Minibinder mutations against a bacterial HIRAN domain-containing protein

Target sequence: MRLWPRRRQLVATDAHEQVVAGETVHQPAIMRACGGHVPTAARRTLVTVSVVREAHDRDAVAVVSVLGEVLGYLPRHDARAWRRHLPDRGITTTAAVRAVGPTGTVGVEVGLALR

Starting binder, 78 residues: MSEIDKKVREVYKLLPDPTGKITAEMIYEIFKKHGGPDVFIESVKEAKNEDELEFVKLQLALFLFLQALEEEEDEKEQ

Predicted structure:
Amino acid sequence: MRLWPRRRQLVATDAHEQVVAGETVHQPAIMRACGGHVPTAARRTLVTVSVVREAHDRDAVAVVSVLGEVLGYLPRHDARAWRRHLPDRGITTTAAVRAVGPTGTVGVEVGLALR
Amino acid sequence: MSEIDKKVREVYKLLPDPTGKITAEMIYEIFKKHGGPDVFIESVKEAKNEDELEFVKLQLALFLFLQALEEEEDEKEQ
């Protein structure tokens, strides 16, 4: 049940619980954002990112490094829920980069929540 | 050098460690005073050498710089 008077706001958080999708095709950009500091499954690399709407796709919310490269996207369901609460310039937060699986592929989770 | 790179380097100079060494306590004091994600404190504790510590300092400087830009742009929209 939704409580009527509360207006929700998108905020940066220290809990890296928001999964980032599409990271498989953005691996080089993710590794550049990590500055050569290779993450492991047990030891993440923390990087500053911007979470921004894409101009050409109303349903896309991108996670962009400070180098200006896309690291991935919010999953479609989350992007649709959050897009209207995202400032036009986006929001600055942190992303945790961690190795996933045995192949050295890295995954990305961002500190972002809808409150 | 791009305008963004210049701004990042100016913020980096404002960090409270002119010798290039930053401790977890120094970052914690910055965050208590100015705000910011406490997770950088963990990154400082995990850094095993000066290169890793410099990377953490860069990420912190970039976070603080981008937050300051967002506040400046919000004030201009009055």
């Amino acid at each position: 049940m939704r409580l009527w008077p509360r207006r929700r706001q998108l905020v940066a958080t220290d809990a890296h619980e928001q999964v980032v999708a599409g990271e498989t095709v953005h691996q080089p950009a993710i590794m550049r954002a990590c500055g050569g500091h290779v993450p492991t499954a047990a030891r993440r690399t923390l990087v500053t990112v911007s979470v921004v709407r894409e101009a050409h796709d109303r349903d896309a919310v991108a996670v962009v490094s400070v180098l200006g490269e896309v690291l991935g996207y919010l999953p479609r369901h989350d992007a649709r829920a959050w897009r209207r609460h995202l400032p036009d310039r986006g929001i600055t937060t942190t992303a945790a980069v961690r190795a996933v699986g045995p192949t050295g592929t890295v995954g990305v989770e961002v500190g972002l929540a809808l409150r | 050098m791009s305008e963004i790179d210049k701004k990042v380097r100016e913020v980096y100079k404002l960090l409270p460690d002119p010798t290039g060494k930053i401790t977890a306590e120094m970052i914690y004091e910055i965050f208590k005073k100015h705000g910011g994600p406490d997770v950088f404190i963990e990154s400082v504790k995990e850094a095993k050498n000066e290169d890793e510590l410099e990377f953490v300092k860069l990420q912190l400087a970039l976070f603080l710089f981008l937050q300051a830009l967002e506040e400046e742009e919000d004030e201009k929209e009055q």

The site on the target centres on the strand residues Thr45 to Thr48 and Ile91 to Thr94. Around them lie a helix end at Cys34 and loops carrying Asp14, His37, Arg43, Arg44, Val66, Asp88 and Arg89. All structures and outcomes here are computed predictions, not laboratory measurements. Each variant is made from and compared with the parent sequence, meaning the best design so far. The first parent is the starting binder, which has no reliable placement on the target.

With p.Phe55Tyr, in the binder's helix 4, predicted binding suffers. The mutation adds a hydroxyl to the ring, but neither design is placed reliably, so contacts cannot explain the result. The parent sequence stays.

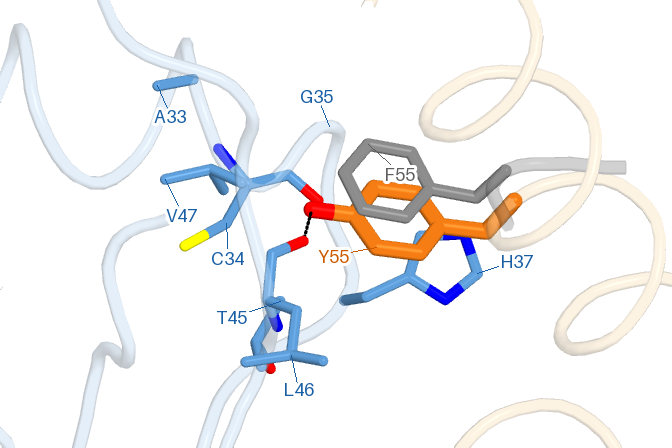
Binder p.Phe55Tyr near target Cys34, His37, Thr45 and Val47, with the old side chain gray, the new one orange and target residues blue. These views use one predicted model apiece and draw its polar contacts as dashes; the text follows the consensus of the predictions, so the two can differ.

Computationally, the binder carrying p.Phe63Met/p.Glu70Asn binds less well than the parent sequence. Helix 4 gives up an aromatic ring and a negative charge together, and there is still no dependable pose to interpret. Neither mutation is kept.

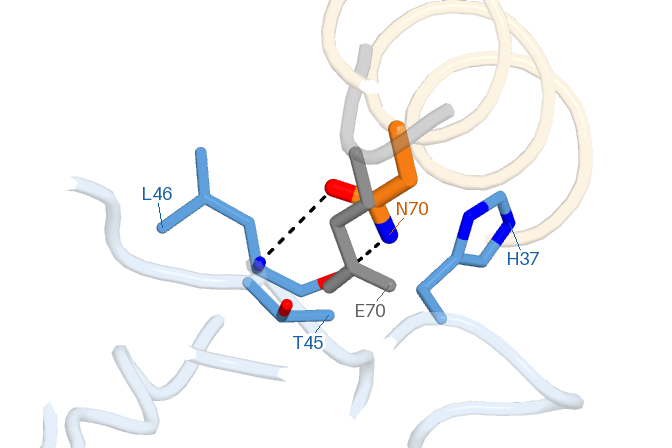
Binder p.Glu70Asn near target His37, Thr45 and Leu46, with the old binder laid onto the new pose.

Modelled binding by the p.Phe63Ser/p.Glu73Tyr variant trails that of the parent sequence. In helix 4, a small polar residue replaces a ring and a ring replaces an acid. Placement remains uncertain, leaving the cause open, and the pair is dropped.

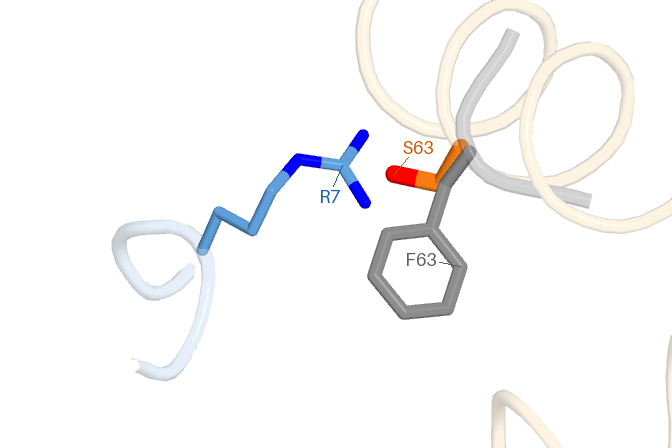
Binder p.Phe63Ser near target Arg7, with the old binder laid onto the new pose.

Taken on its own, p.Lys48Glu appears to favor binding in the prediction. The binder now takes a well-defined pose, in which Glu48, in the loop before helix 4, rests against target Arg43 and forms a salt bridge with it. Reversing the charge plausibly turns repulsion into attraction. This variant becomes the parent sequence.

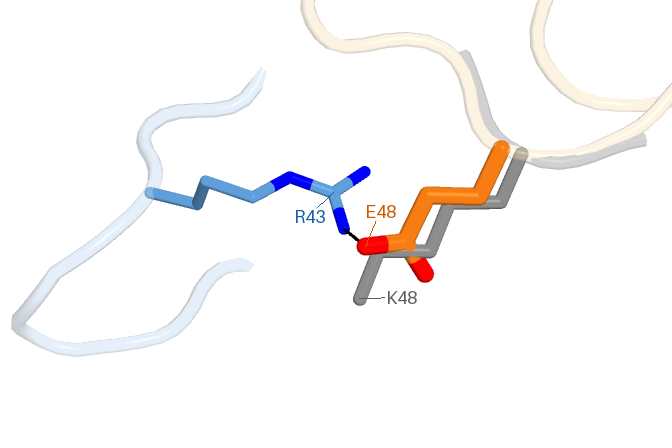
Binder p.Lys48Glu beside target Arg43.

Introducing p.Asp38Lys/p.Glu42Tyr into helix 3 decreases predicted affinity. In the parent, binder Asp38 hydrogen-bonds through its backbone to target Asp14, despite their like charges, and binder Glu42 forms a salt bridge with target Arg44. The variant has no settled pose. Lysine would seem to suit Asp14, so the lost bridge is a plausible cause, though the mutations are not separated. Both are discarded.

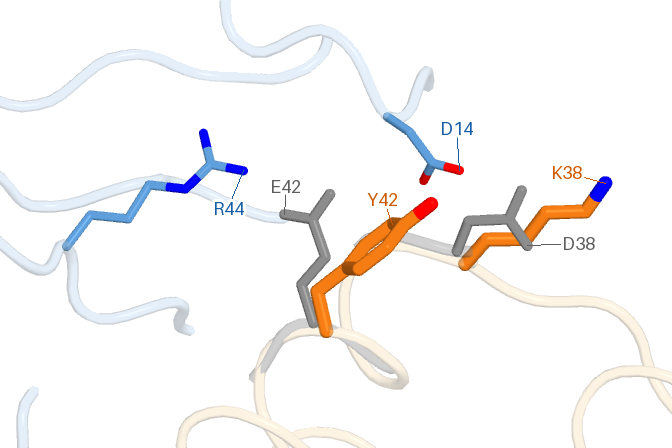
Binder p.Asp38Lys/p.Glu42Tyr with target Asp14 and Arg44.

When p.Asp74Met is introduced near the end of helix 4, computed binding improves. Binder Asp74 forms a salt bridge with target Arg89, whereas methionine only grazes target Gln9, a trade that hardly explains the gain. The benefit may arise elsewhere: binder Lys33 gains a backbone hydrogen bond to target Arg115, and binder His34 now leans on target Val11 and hydrogen-bonds to the backbone of target Ala12. Met74 is carried forward.

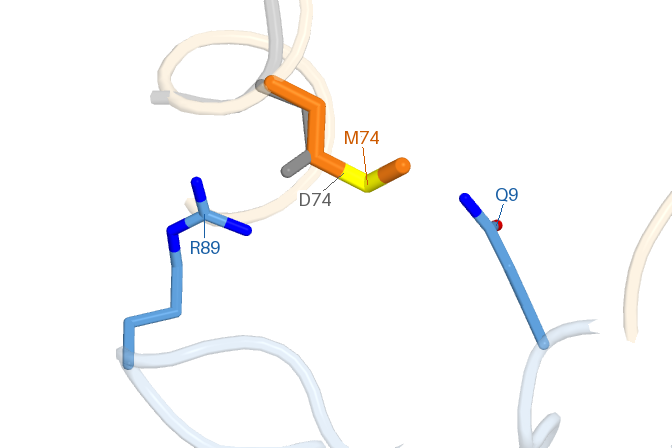
Binder p.Asp74Met with target Gln9 and Arg89.

With p.Lys7Glu/p.Phe55His, predicted binding suffers badly. Binder Lys7, in helix 1, has no lasting target contact, while binder Phe55 nestles among target Cys34, His37, Thr45 and Val47. The variant cannot be placed reliably. The smaller, more polar histidine is the likelier cause, although it is not tested alone. The parent sequence stands.

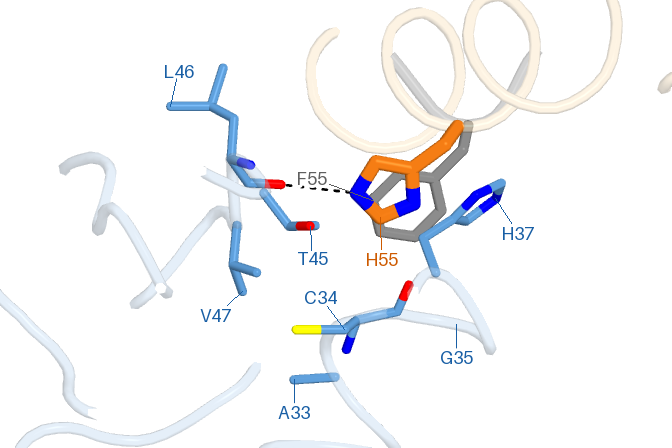
Binder p.Phe55His among target Cys34, His37, Thr45 and Val47.

Computationally, the binder carrying p.Phe40Leu binds far less well than the parent sequence. In helix 3, Phe40 lies against target Thr94, and leucine touches both Thr94 and target Leu46. Binder Pro37 also reaches Thr94, but the Lys33 and His34 contacts that came with Met74 disappear. Replacing a flat ring with a branched side chain may change how the binder sits. Phe40 is retained.

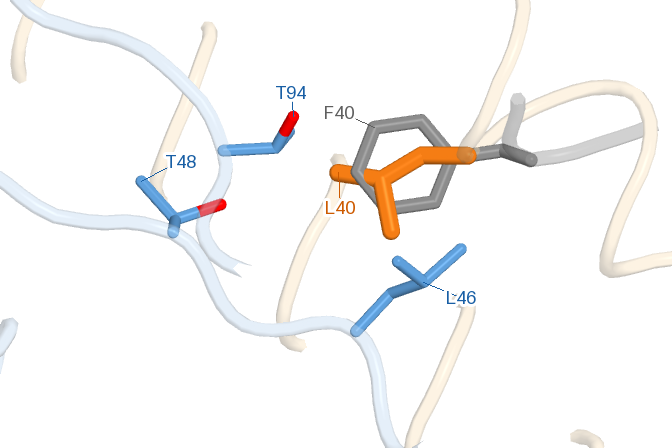
Binder p.Phe40Leu with target Leu46, Thr48 and Thr94.

Modelled binding by the p.Leu66Phe/p.Glu73Gln variant falls far behind that of the parent sequence. In helix 4, Phe66 keeps leucine's contact with target Thr92 and adds target Val66, while Gln73 stays against target Arg89 without glutamate's charge. The same binder Lys33 and His34 contacts are lost again. This pair alone cannot show which mutation is responsible, and it is set aside.

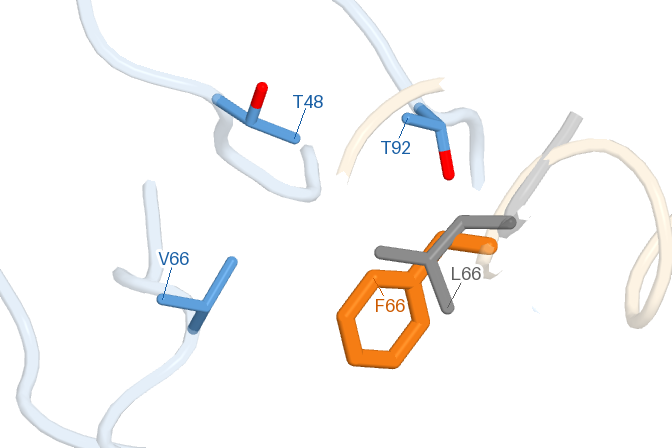
Binder p.Leu66Phe with target Thr48, Val66 and Thr92.

Taken as a pair, p.Phe63Gln/p.Met74Gln appears to strongly disfavor binding in the prediction. Binder Phe63 spreads across target Ala12, Thr48 and Thr92 to Thr94, whereas binder Met74 only brushes target Gln9. With both replaced, the pose becomes uncertain. Removing a ring that covers so much of the threonine-rich strands probably matters more, though neither change is isolated. Both are dropped.

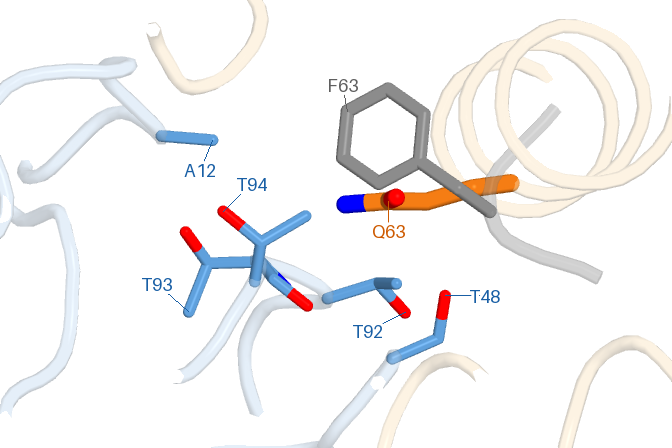
Binder p.Phe63Gln with target Ala12, Thr48 and Thr92 to Thr94, the variant laid onto the earlier design's pose.

Introducing p.Glu73Gln alone sharply decreases predicted affinity. Either side chain lies against target Arg89, and the only contact lost is the packing of binder His34 against target Ala12. Glutamine is similar in size but neutral, so attraction to the arginine seems important. This mutation could also account for the earlier result with Phe66. Glu73 stays.

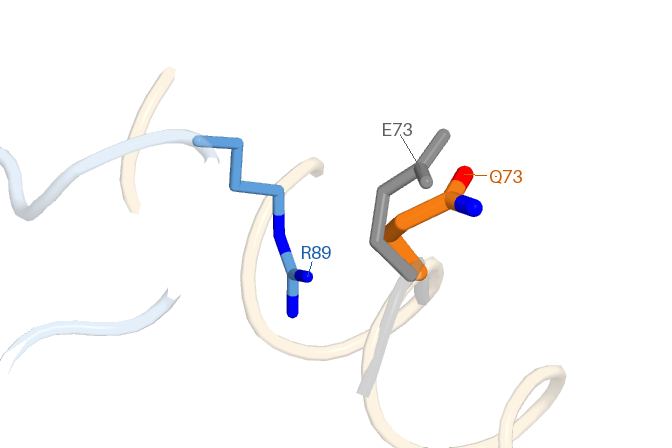
Binder p.Glu73Gln beside target Arg89.

When p.Glu52Pro/p.Phe63Met is introduced, computed binding declines steeply. The pair removes both the acid that bridges to target Arg43 and the ring covering the target's threonines, and no dependable pose remains. Proline might also alter the early part of helix 4. These effects cannot be told apart, and the parent sequence is unchanged.

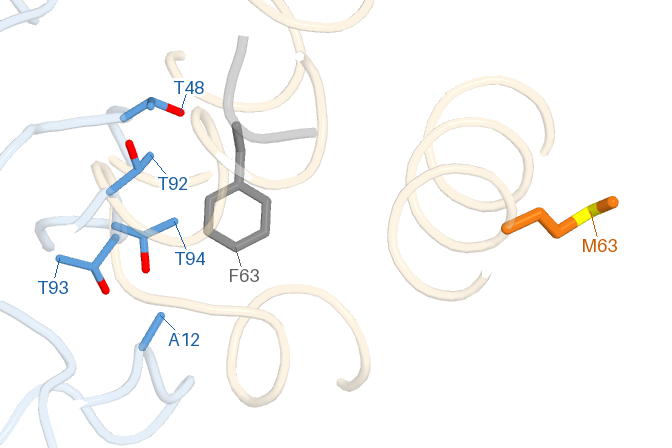
Binder p.Phe63Met with target Ala12, Thr48 and Thr92 to Thr94, the variant laid onto the earlier design's pose.

With p.Gly35Thr, in the binder's loop before helix 3, predicted binding suffers greatly. The glycine just reaches target Ala12, while threonine makes no lasting contact. Binder His34 and Phe63 also lose hold of Ala12, although binder Phe55 gains the target's own Gly35. Glycine permits backbone angles that other residues resist, so the loop may be distorted. The mutation is not kept.

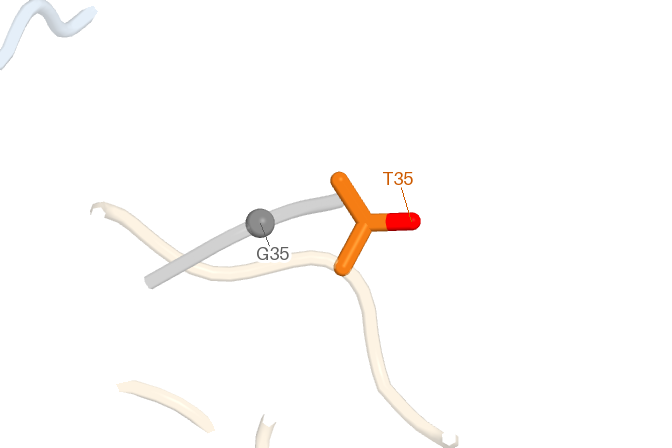
Binder p.Gly35Thr, with the old binder laid onto the new pose and no target residue near enough to draw.

Computationally, the binder carrying p.Leu66Thr binds less well than the parent sequence. Threonine still touches target Thr92, but binder His34 leaves target Val11, and binder Glu48 no longer packs against target Arg43. A smaller, more polar side chain probably covers this patch less effectively. The variant is discarded.

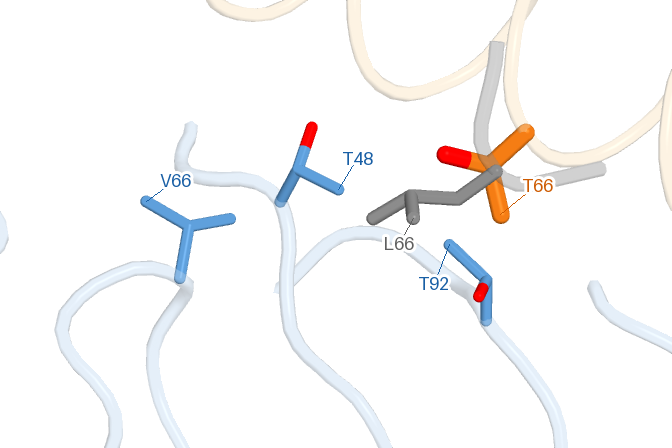
Binder p.Leu66Thr with target Thr48, Val66 and Thr92.

Modelled binding by the p.Leu58Tyr/p.Leu62Ala variant surpasses that of the parent sequence. In helix 4, Tyr58 lightly touches target Val66 and Leu67 where leucine has no regular partner, and Ala62 keeps the contacts with target Thr48 and Val66. Binder Ser43 gains a hydrogen bond to target Arg44, and binder Glu77 nears the like-charged target Asp88. The Lys33 and His34 contacts that came with Met74 vanish, so they appear dispensable. Redistributing bulk may seat the helix better, and both mutations are carried forward.

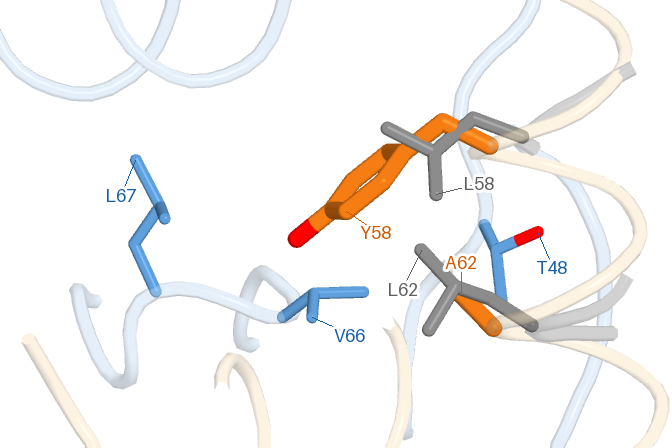
Binder p.Leu58Tyr/p.Leu62Ala with target Thr48, Val66 and Leu67.

Taken on its own, p.Glu52Leu appears to disfavor binding in the prediction. Leucine rests on target His37 but cannot replace the salt bridge to target Arg43. Target Arg44 also loses its hydrogen bond with binder Ser43 and its salt bridge with binder Glu46. This positively charged edge seems to prefer an acid, and Glu52 stays.

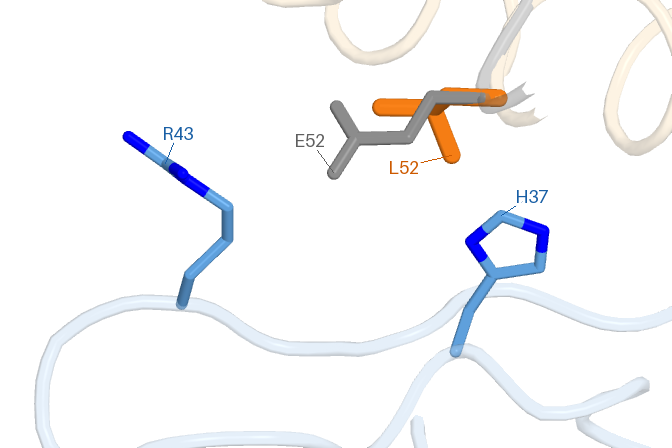
Binder p.Glu52Leu with target His37 and Arg43.

Introducing p.Ala62Ser/p.Leu66Phe increases predicted affinity. Binder Ser62 keeps target Val66 but leaves target Thr48, binder Phe66 adds Val66 to its contact with target Thr92, and binder Tyr58 settles onto Val66 too. Elsewhere, binder Pro37 meets target Thr94, and binder Glu46 moves its salt bridge from target Arg44 to Arg43. Hydrogen bonds from binder Asp38 to target Asp14 and from binder Ser43 to Arg44 are lost. Aromatic packing around the valine may explain the gain, but neither mutation is isolated. The pair joins the parent sequence.

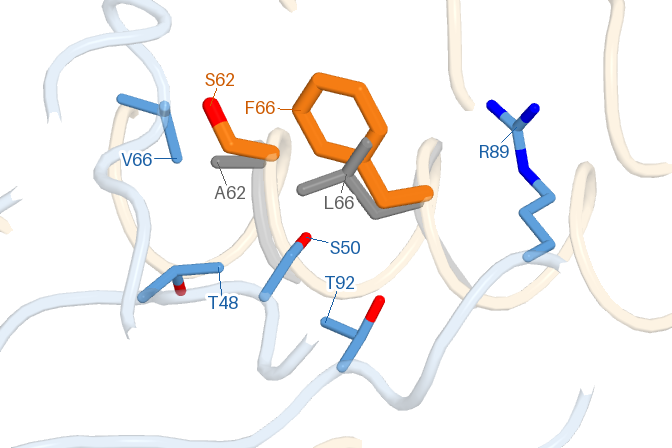
Binder p.Ala62Ser/p.Leu66Phe with target Thr48, Ser50, Val66, Arg89 and Thr92.

When p.Phe55Leu is introduced, computed binding declines sharply. The parent's ring contacts target Cys34, Gly35, His37, Thr45 and Val47, whereas the leucine variant has no reliable placement. Hydrophobicity alone seems insufficient here, and the ring's size and flatness probably matter. Phe55 is retained.

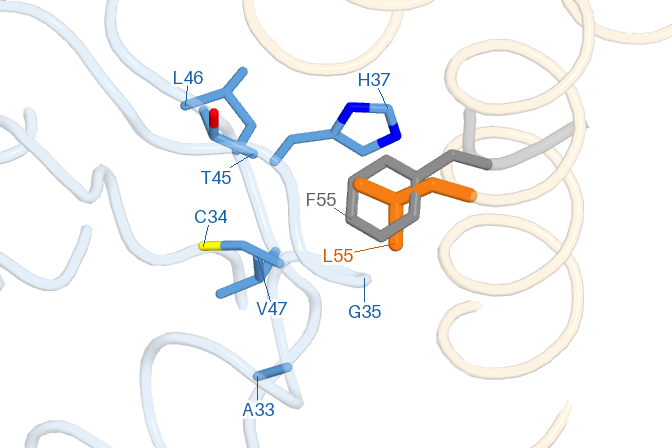
Binder p.Phe55Leu among target Cys34, Gly35, His37, Thr45 and Val47.

With p.Gly35Asn/p.Phe55His, predicted binding suffers severely. Binder position 35 has no lasting contact before or after. His55 hydrogen-bonds to the backbone of target Cys34 and Leu46 and still packs against target Cys34, His37 and Thr45, but no longer against target Gly35 or Val47. Binder Ser62 gains target Thr48, while binder Glu46 loses its bridge to target Arg43. The new hydrogen bonds may not repay the lost nonpolar packing, though replacing the loop glycine could also contribute. Neither mutation is kept.

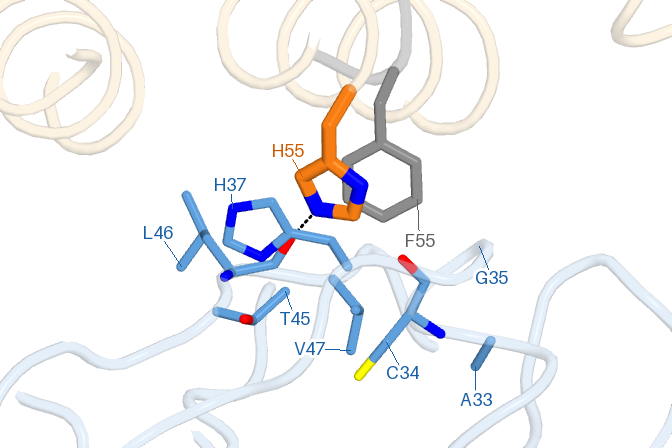
Binder p.Phe55His with target Cys34, His37, Thr45, Leu46 and Val47.

The best design overall carries p.Lys48Glu/p.Leu58Tyr/p.Leu62Ser/p.Leu66Phe/p.Asp74Met. It is predicted to bind far better than the starting binder, with a confidently modelled interface.

Final sequence: MSEIDKKVREVYKLLPDPTGKITAEMIYEIFKKHGGPDVFIESVKEAENEDELEFVKYQLASFLFFQALEEEEMEKEQ

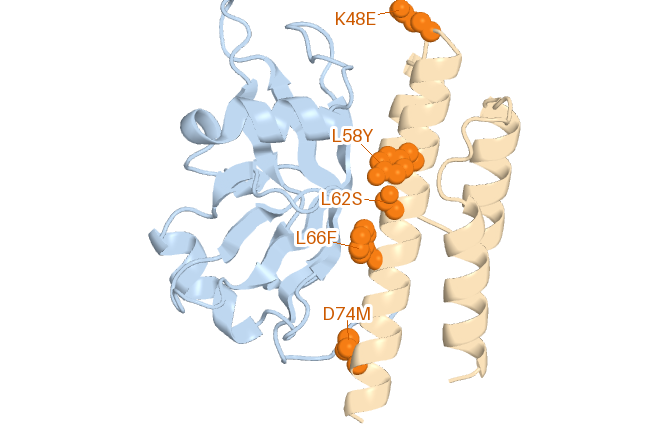
The final complex, with the target pale blue, the binder pale orange and side chains that differ from the start as orange spheres.

The predictions favor a binder that lays aromatic rings across this target's strands and their neighbouring loops. Binder Phe55 fits among target Cys34, His37, Thr45 and Val47, and binder Phe63 covers target Thr48 and Thr92 to Thr94, although Phe63 is only ever mutated alongside another residue. Between them, binder Gln59, which is untested, hydrogen-bonds with target Thr48. From helix 3, Val39 and Phe40 cover target Leu46 and Thr94. Around target Val66, the favored combination is a small binder residue at 62 between rings at 58 and 66.

At the edges, the predictions favor acids facing the target's arginines: binder Glu42 for Arg44, Glu46 and Glu52 for Arg43, and Glu73 for Arg89. Binder Glu48 and Met74 each help when introduced, yet neither holds a steady contact in the final interface, and the gain from replacing Asp74 suggests that not every salt bridge is worth keeping. The changes to avoid, by these predictions, are leucine at binder position 40 or 55, a more polar ring at 55, loss of the acid at 52 or 73, threonine at 66, and replacement of the binder's loop glycine at 35.